# Mutations in a minibinder against Prophage PssSM-02

The target was Prophage PssSM-02, from Pseudomonas.

Target sequence: MSKPTDTSEFLNELNGGAFASQIGHALSEVAAGVVDHGKAGKVVITLDFSQIGESSQVKIKHKLEYKVPTKRGTRSENTTLDTPMHVGSGGNITLFAEKHDQLFTRDDAPIPRRD

Starting binder: SDAEDAELQRFADRWERHVEHLRRNPEELTDLAFEALRNQLRTFMQLARAYGRRRMYARFEELARRYLGE

Structure prediction before any mutation:
């Protein structure tokens, strides 16, 4: 039963929660545009999965596209970002690996910079 | 609004917990993880600016400087 990914938690892990927030805003904008102008709108969410090297991690390219009806036509918006995540037992997707020995560090130390 | 402020605060808190985890598990800090953290702050700053929440914008700038060396 814990094998399926928790949808709500998963969506809130994409882009630190901003992706889920942007979906909410897109839904409201499209819905309002449809009602205001009597024209169809659309929201499209695309998740593309690819393996990171030969690891048990995936890179999830998440894309939000939406078309908001306007008085003269439609307004289109598009965002795309990547979020790496771990794949565990039964395909469960998590932001962090599920088990590690942990060493405490000072909370205020900078994270090492990328090369 | 209060909802927008609460949203930004949740983003900041989640972001800091992610950093805290990576400090304790440095082997998980790949180039992609680092770029994701940087892009998240960029997005949060854009949202804070759009919401007119200058204090939250400044908080995200400080997080970038303090934790990402930016």
């Amino acid at each position: 039963m814990s094998k399926p990914t928790d949808t709500s938690e998963f969506l809130n892990e994409l882009n630190g929660g901003a992706f889920a927030s942007q979906i909410g805003h897109a839904l409201s904008e499209v819905a309002a545009g449809v009602v205001d102008h009597g024209k169809a709108g659309k929201v499209v969410i695309t998740l593309d999965f690819s393996q990171i090297g030969e690891s048990s991690q995936v890179k999830i390219k998440h894309k939000l596209e939406y078309k908001v009806p306007t008085k003269r036509g439609t307004r289109s918006e598009n965002t795309t970002l990547d979020t790496p995540m771990h794949v565990g037992s039964g395909g469960n997707i998590t932001l962090f690996a599920e088990k590690h020995d942990q060493l405490f560090t000072r909370d205020d130390a900078p994270i090492p910079r990328r090369d | 609004s209060d909802a927008e402020d609460a949203e930004l605060q949740r983003f900041a808190d989640r972001w800091e917990r992610h950093v805290e985890h990576l400090r304790r598990n440095p082997e998980e800090l790949t180039d992609l993880a680092f770029e994701a953290l940087r892009n998240q702050l960029r997005t949060f700053m854009q949202l804070a600016r759009a919401y007119g929440r200058r204090r939250m914008y400044a908080r995200f700038e400080e997080l970038a400087r303090r934790y990402l060396g930016e």

All structures and outcomes here are computational predictions, and none was checked by experiment.

## Variant 1: valine in place of Ala33

Ala33, in the binder's second helix, only grazed target Pro84. With valine there, the design was predicted to bind far more tightly, and it became the parent sequence.

Val33 rested against Pro84, as did binder Ala36. Binder Glu28 gained contact with target Ala97, while Arg24 and Glu27 left target Gln102 and His100. The branched, nonpolar side chain probably filled a gap beside the proline ring.

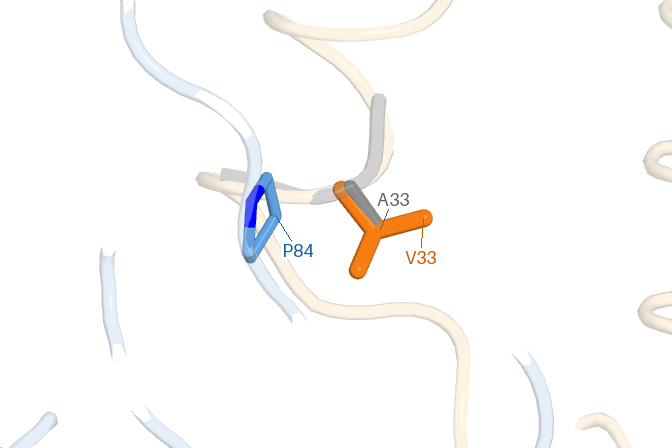
Valine in place of Ala33 near target Pro84, with the old side chain gray, the new one orange and target residues blue. Here and below, any dashes link polar atoms that lie close in one sampled model; some don't hold up in repeat predictions, and the text doesn't count them.

## Variant 2: leucine in place of His18, isoleucine in place of Gln40

Binder His18, in the first helix, lay against target Leu95 and Phe96, and Gln40, in the second, against target Asn15 and Gly16. The pair ranked far worse and was dropped.

No reliable binding mode emerged, and this variant alone could not separate the two mutations.

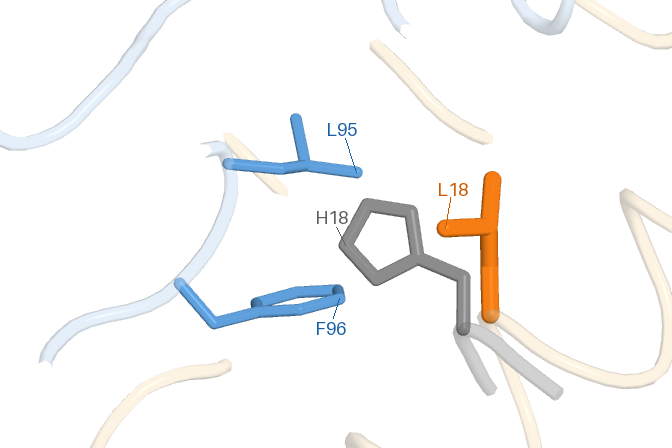
Leucine in place of His18, with target Leu95 and Phe96.

## Variant 3: phenylalanine in place of Leu29, tyrosine in place of Phe44

Binder loop residue Leu29 touched target Ile111 and made a backbone hydrogen bond to Arg114. Phe44, in the second helix, covered target Gly16. The combination was computed to be very unfavorable and was discarded.

The binder shifted, Phe29 found no lasting partner, and Glu28 left target Ala97. Tyr44 stayed on Gly16 and hydrogen-bonded to its backbone, which evidently did not compensate.

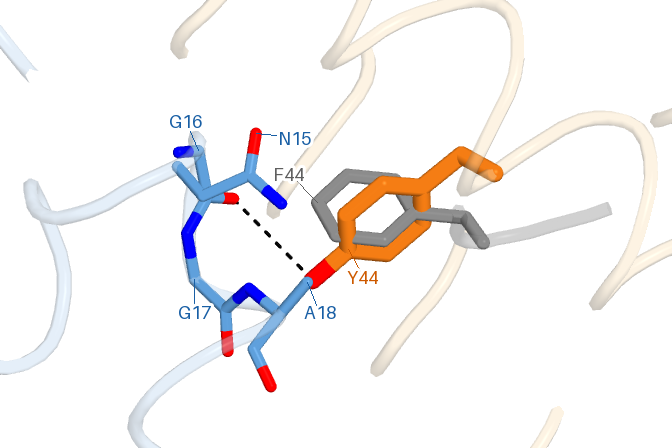
Tyrosine in place of Phe44, with target Asn15, Gly16, Gly17 and Ala18.

## Variant 4: glutamate in place of Gln46

Gln46, in the binder's second helix, had no consistent target contact. Glutamate ranked about level with the parent sequence, which was retained.

Glu46 also stayed clear of the target, so its charge probably mattered little. Binder Phe44 picked up a contact with target Ala18.

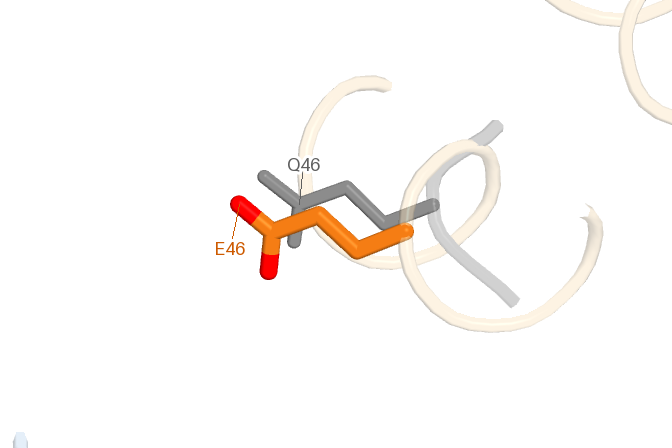
Glutamate in place of Gln46, with no target residue close enough to draw.

## Variant 5: isoleucine in place of Gln40

This time binder Gln40, next to target Asn15 and Gly16, was changed alone. The variant was predicted to bind far more weakly and was not kept.

It could not be placed reliably on the target, so this mutation was sufficient to explain variant 2, leaving leucine at 18 unjudged. A flexible, polar glutamine may suit this loop's exposed backbone better than a rigid, branched hydrocarbon.

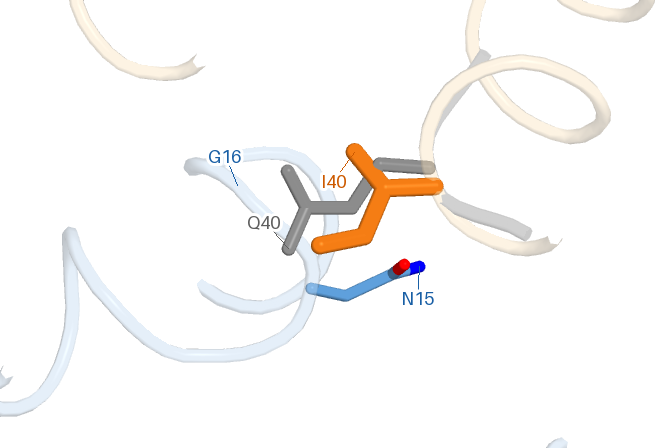
Isoleucine in place of Gln40, with target Asn15 and Gly16.

## Variant 6: isoleucine in place of Phe11

Phe11, in the binder's first helix, lay over target Gly17 and Ala18. Isoleucine ranked far worse, and the parent sequence stood.

The predicted complex was too uncertain to read contacts from. Glycine and alanine offer a shallow surface, which a flat ring probably covers better than a shorter, branched side chain.

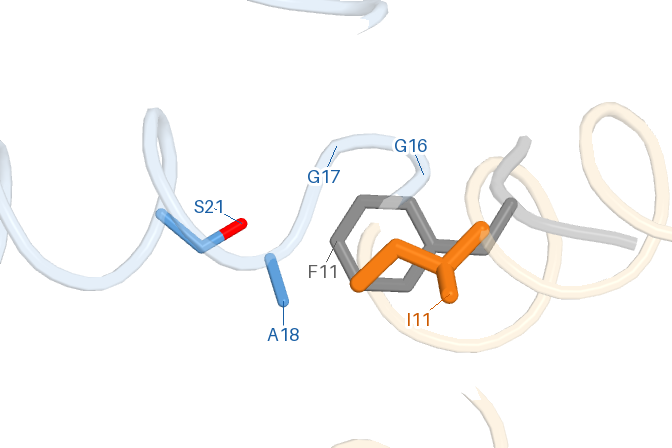
Isoleucine in place of Phe11, with target Gly16, Gly17, Ala18 and Ser21.

## Variant 7: asparagine in place of Arg14

Binder Arg14 reached from the first helix to target Asn12 and Gly16. The mutation was computed to be roughly neutral and was not adopted.

Asn14 had no persistent contact, while binder Tyr51 gained a hydrogen bond to target His25. Either the arginine contributed little or that bond offset its loss.

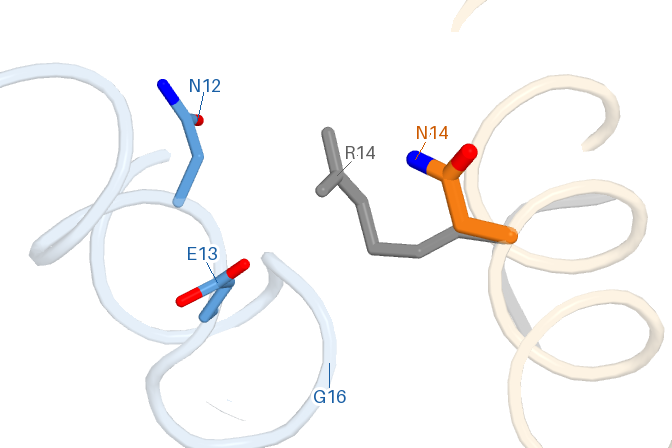
Asparagine in place of Arg14, with target Asn12, Glu13 and Gly16.

## Variant 8: isoleucine in place of Val33, serine in place of Phe44

Binder Val33 sat against target Pro84, and Phe44 against target Gly16. Together the mutations ranked worse and were set aside.

Ile33 reached both Pro84 and Leu95 of the target, but Ser44 lost contact. The binder moved, gaining contacts with target Glu13 and Phe96 while Ala36 left Pro84. Losing the ring or crowding at position 33 could each have been responsible.

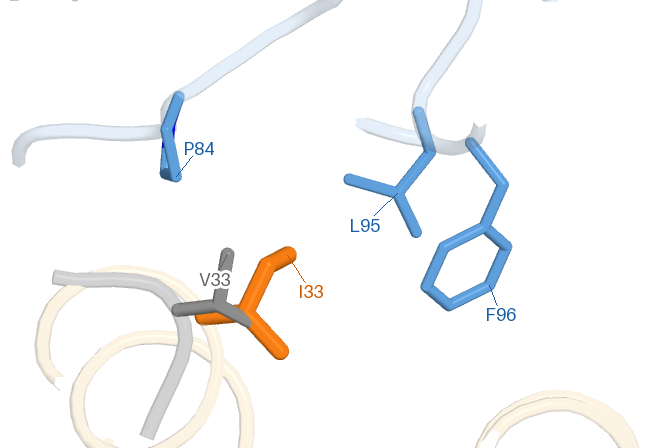
Isoleucine in place of Val33, with target Pro84, Leu95 and Phe96.

## Variant 9: tryptophan in place of Glu28, asparagine in place of Thr43

Binder loop residue Glu28 touched target His86 and Ala97, and Thr43, in the second helix, hydrogen-bonded to target Asn15. Predicted binding was much weaker, so neither mutation was kept.

Trp28 retained its neighbors and added target Gln57, while Asn43 exchanged the Asn15 bond for contact with target Leu81. In the shifted complex, binder Gln40 bonded to target Asp82 and Thr83, and both it and Phe44 left Gly16. Separation from that loop plausibly outweighed the gains.

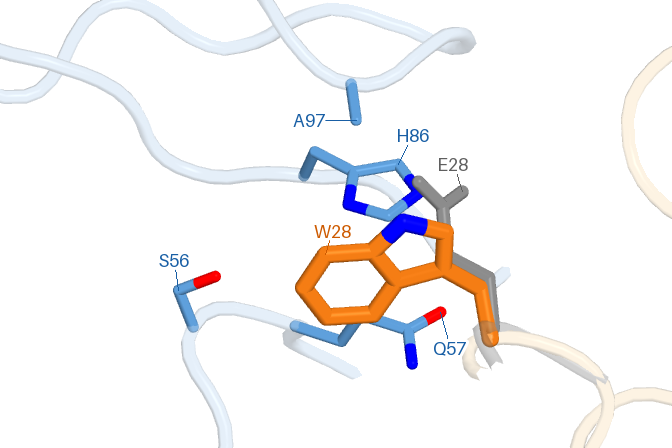
Tryptophan in place of Glu28, with the old binder overlaid on the new pose, near target Ser56, Gln57, His86 and Ala97.

## Variant 10: lysine in place of Phe34, valine in place of Leu37

In the binder's second helix, Phe34 met Ile111 and Arg113 of the target's tail, and Leu37 brushed Ile111. The pair was computed to be unfavorable and was dropped.

Neither replacement held a contact, the binder shifted, and its Leu29 also left Ile111. Reduced nonpolar surface may have been the cause, though the mutations were not tested separately.

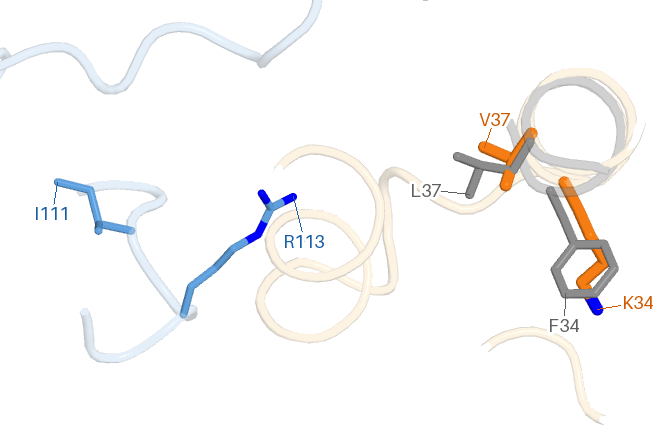
Lysine in place of Phe34 and valine in place of Leu37, with target Ile111 and Arg113.

## Variant 11: arginine in place of Glu20, tyrosine in place of Arg23

In the binder's first helix, Glu20 had no regular partner. Arg23 lay along target Asp107 to Ala109, hydrogen-bonding to the backbone and forming a salt bridge with Asp107. The variant ranked far worse and was discarded.

Neither new residue engaged the target, and the repositioned binder lost Leu29's contact with target Ile111. Tyrosine cannot replace a salt bridge, but Arg20 may also have contributed.

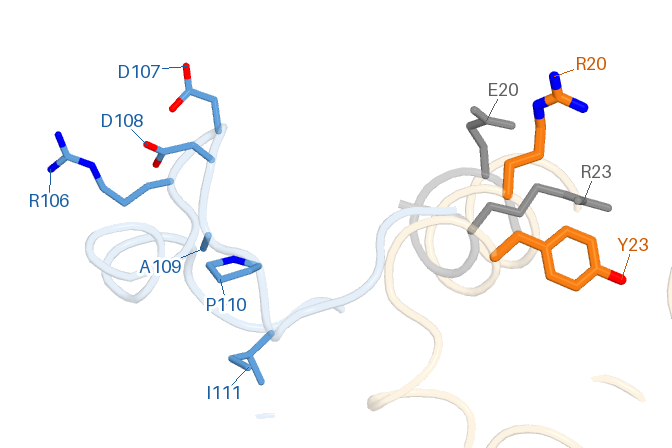
Tyrosine in place of Arg23 and arginine in place of Glu20, with target Arg106 through Ile111.

## Variant 12: glutamine in place of Arg10

Arg10, in the binder's first helix, made no lasting target contact. Predicted binding was essentially unchanged, and the parent sequence stayed.

Gln10 made none either, suggesting a tolerant position outside the interface.

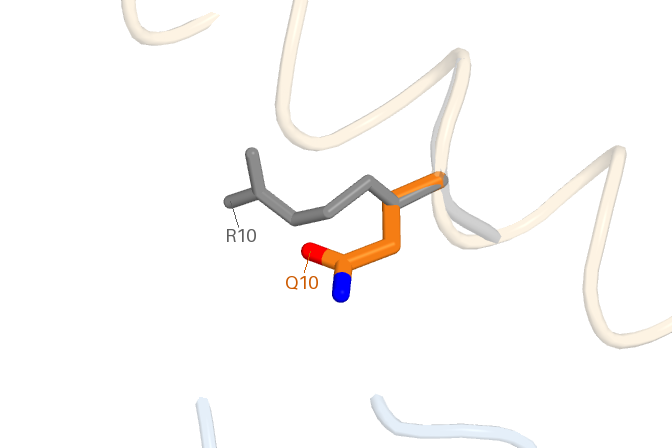
Glutamine in place of Arg10, with no target residue near enough to show.

## Variant 13: tyrosine in place of Phe44

Binder Phe44, over target Gly16, was now mutated alone. Tyrosine was computed to be strongly unfavorable and was not carried forward.

No dependable binding mode was found, so this mutation could account for variant 3 without Phe29. The added hydroxyl may crowd the target loop or be costly to bury. Together with the serine variant, this suggested a preference for a plain, nonpolar ring.

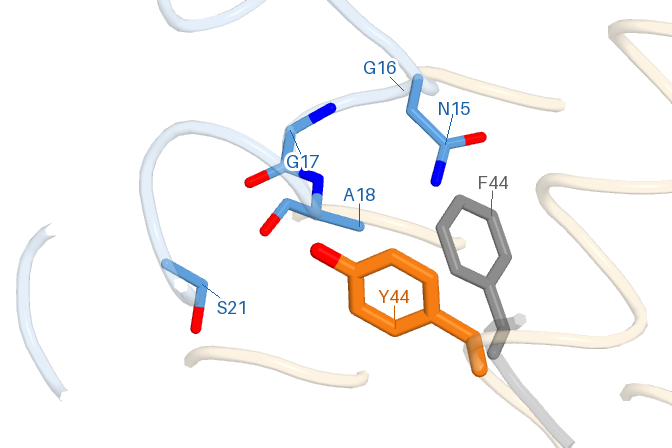
Tyrosine in place of Phe44, with target Asn15, Gly16, Gly17, Ala18 and Ser21.

## Variant 14: phenylalanine in place of Leu47, alanine in place of Arg66

Leu47, in the binder's second helix, only skimmed target Ala18. Arg66, in the third, touched target Asp108. This variant ranked better and became the parent sequence, with both mutations.

Phe47 spread across target Ala18, Ser21 and Gln22, while Ala66 had no stable contact. As the binder shifted, its Thr43 and Phe44 also met Ala18, and Arg14 hydrogen-bonded to the backbone of target Asn12. Fuller coverage of the target helix was a plausible reason, but neither mutation was assessed alone.

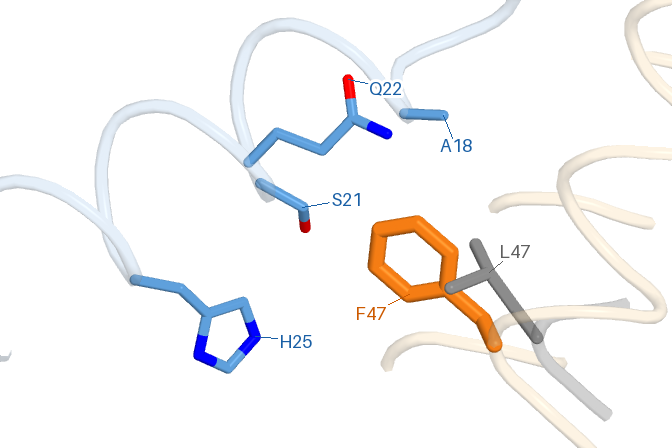
Phenylalanine in place of Leu47, with target Ala18, Ser21, Gln22 and His25.

## Variant 15: aspartate in place of Glu28

Binder Glu28 extended to target His86 and Ala97. With aspartate, the design was predicted to bind more weakly, so glutamate stayed.

Asp28 kept only a faint contact with His86. Since the charge was the same, the shorter reach was the likely cause.

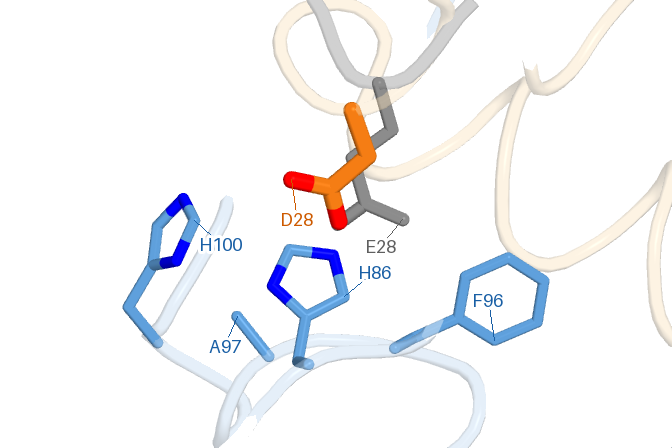
Aspartate in place of Glu28, with target His86, Phe96, Ala97 and His100.

## Variant 16: isoleucine in place of Phe11, leucine in place of Phe47

Binder Phe11 covered target Gly17 and Ala18, and Phe47 covered target Ala18, Ser21 and Gln22. The double mutant ranked far worse and was dropped.

Its placement on the target was uncertain. Both rings near Ala18 were gone, but the effect of restoring leucine could not be separated out.

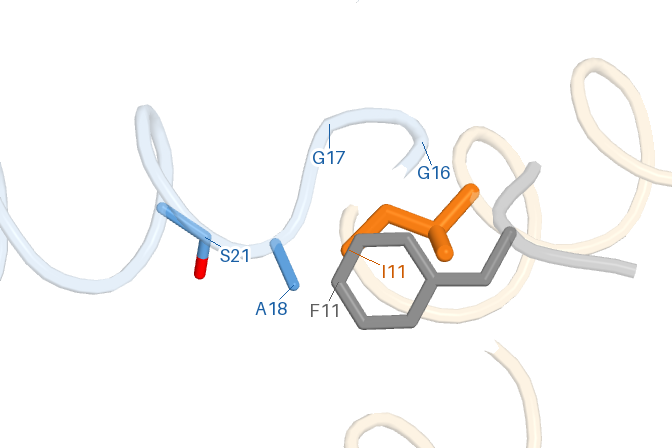
Isoleucine in place of Phe11, with target Gly16, Gly17, Ala18 and Ser21.

## Variant 17: isoleucine in place of Phe11, retaining Phe47

Here only binder Phe11, over target Gly17 and Ala18, was replaced. The mutation was computed to be highly unfavorable, and the parent sequence was kept.

Again no reliable complex emerged. Phe47 apparently could not make up for the missing ring at 11.

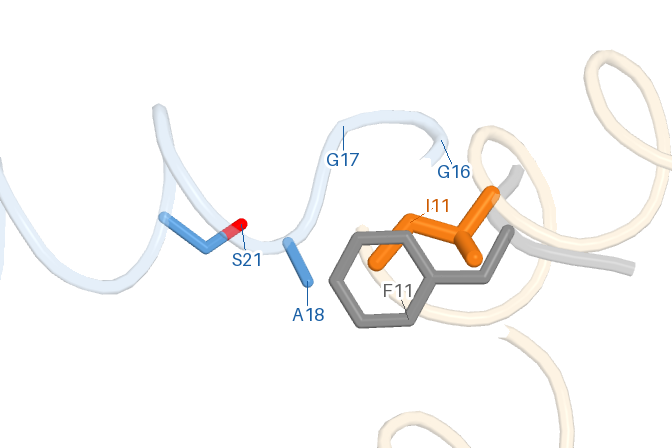
Isoleucine in place of Phe11, beside target Gly16, Gly17, Ala18 and Ser21.

## The final design and what the predictions favor

Variant 14, carrying Val33, Phe47 and Ala66, was the best overall. It ranked far better than the starting binder and had a confidently predicted interface.

Final binder: SDAEDAELQRFADRWERHVEHLRRNPEELTDLVFEALRNQLRTFMQFARAYGRRRMYARFEELARAYLGE

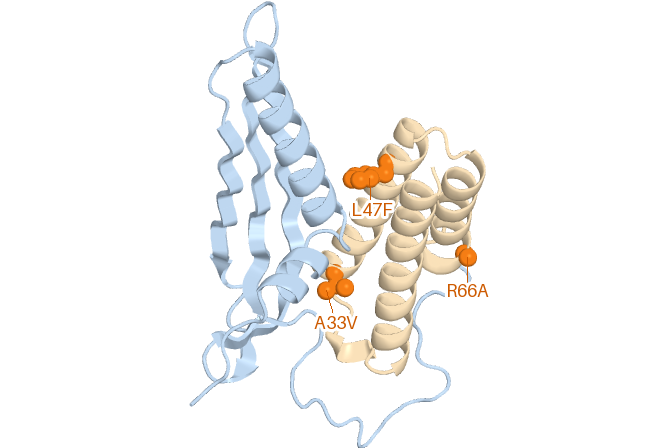
The final complex, with the target pale blue, the binder pale orange and side chains that differ from the start as orange spheres.

The predictions favored close coverage of target Asn15 to Gln22. That meant phenylalanine at binder positions 11 and 44, glutamine at 40, and probably phenylalanine at 47. Binder Thr43 and Tyr51 added hydrogen bonds to target Asn15 and His25, though neither was changed alone.

At a second patch, they favored a modest nonpolar side chain, valine, at binder position 33 against target Pro84, and glutamate's reach at 28 toward target His86 and Ala97. Binder His18 and His21 covered nearby target Phe96. Binder positions 10, 14 and 46 tolerated the polar replacements tried.

The clearest things to avoid were isoleucine at binder position 11 or 40, tyrosine at 44 and aspartate at 28. Paired mutations that removed contacts with the target's tail also ranked worse, although those contacts were not part of the final interface.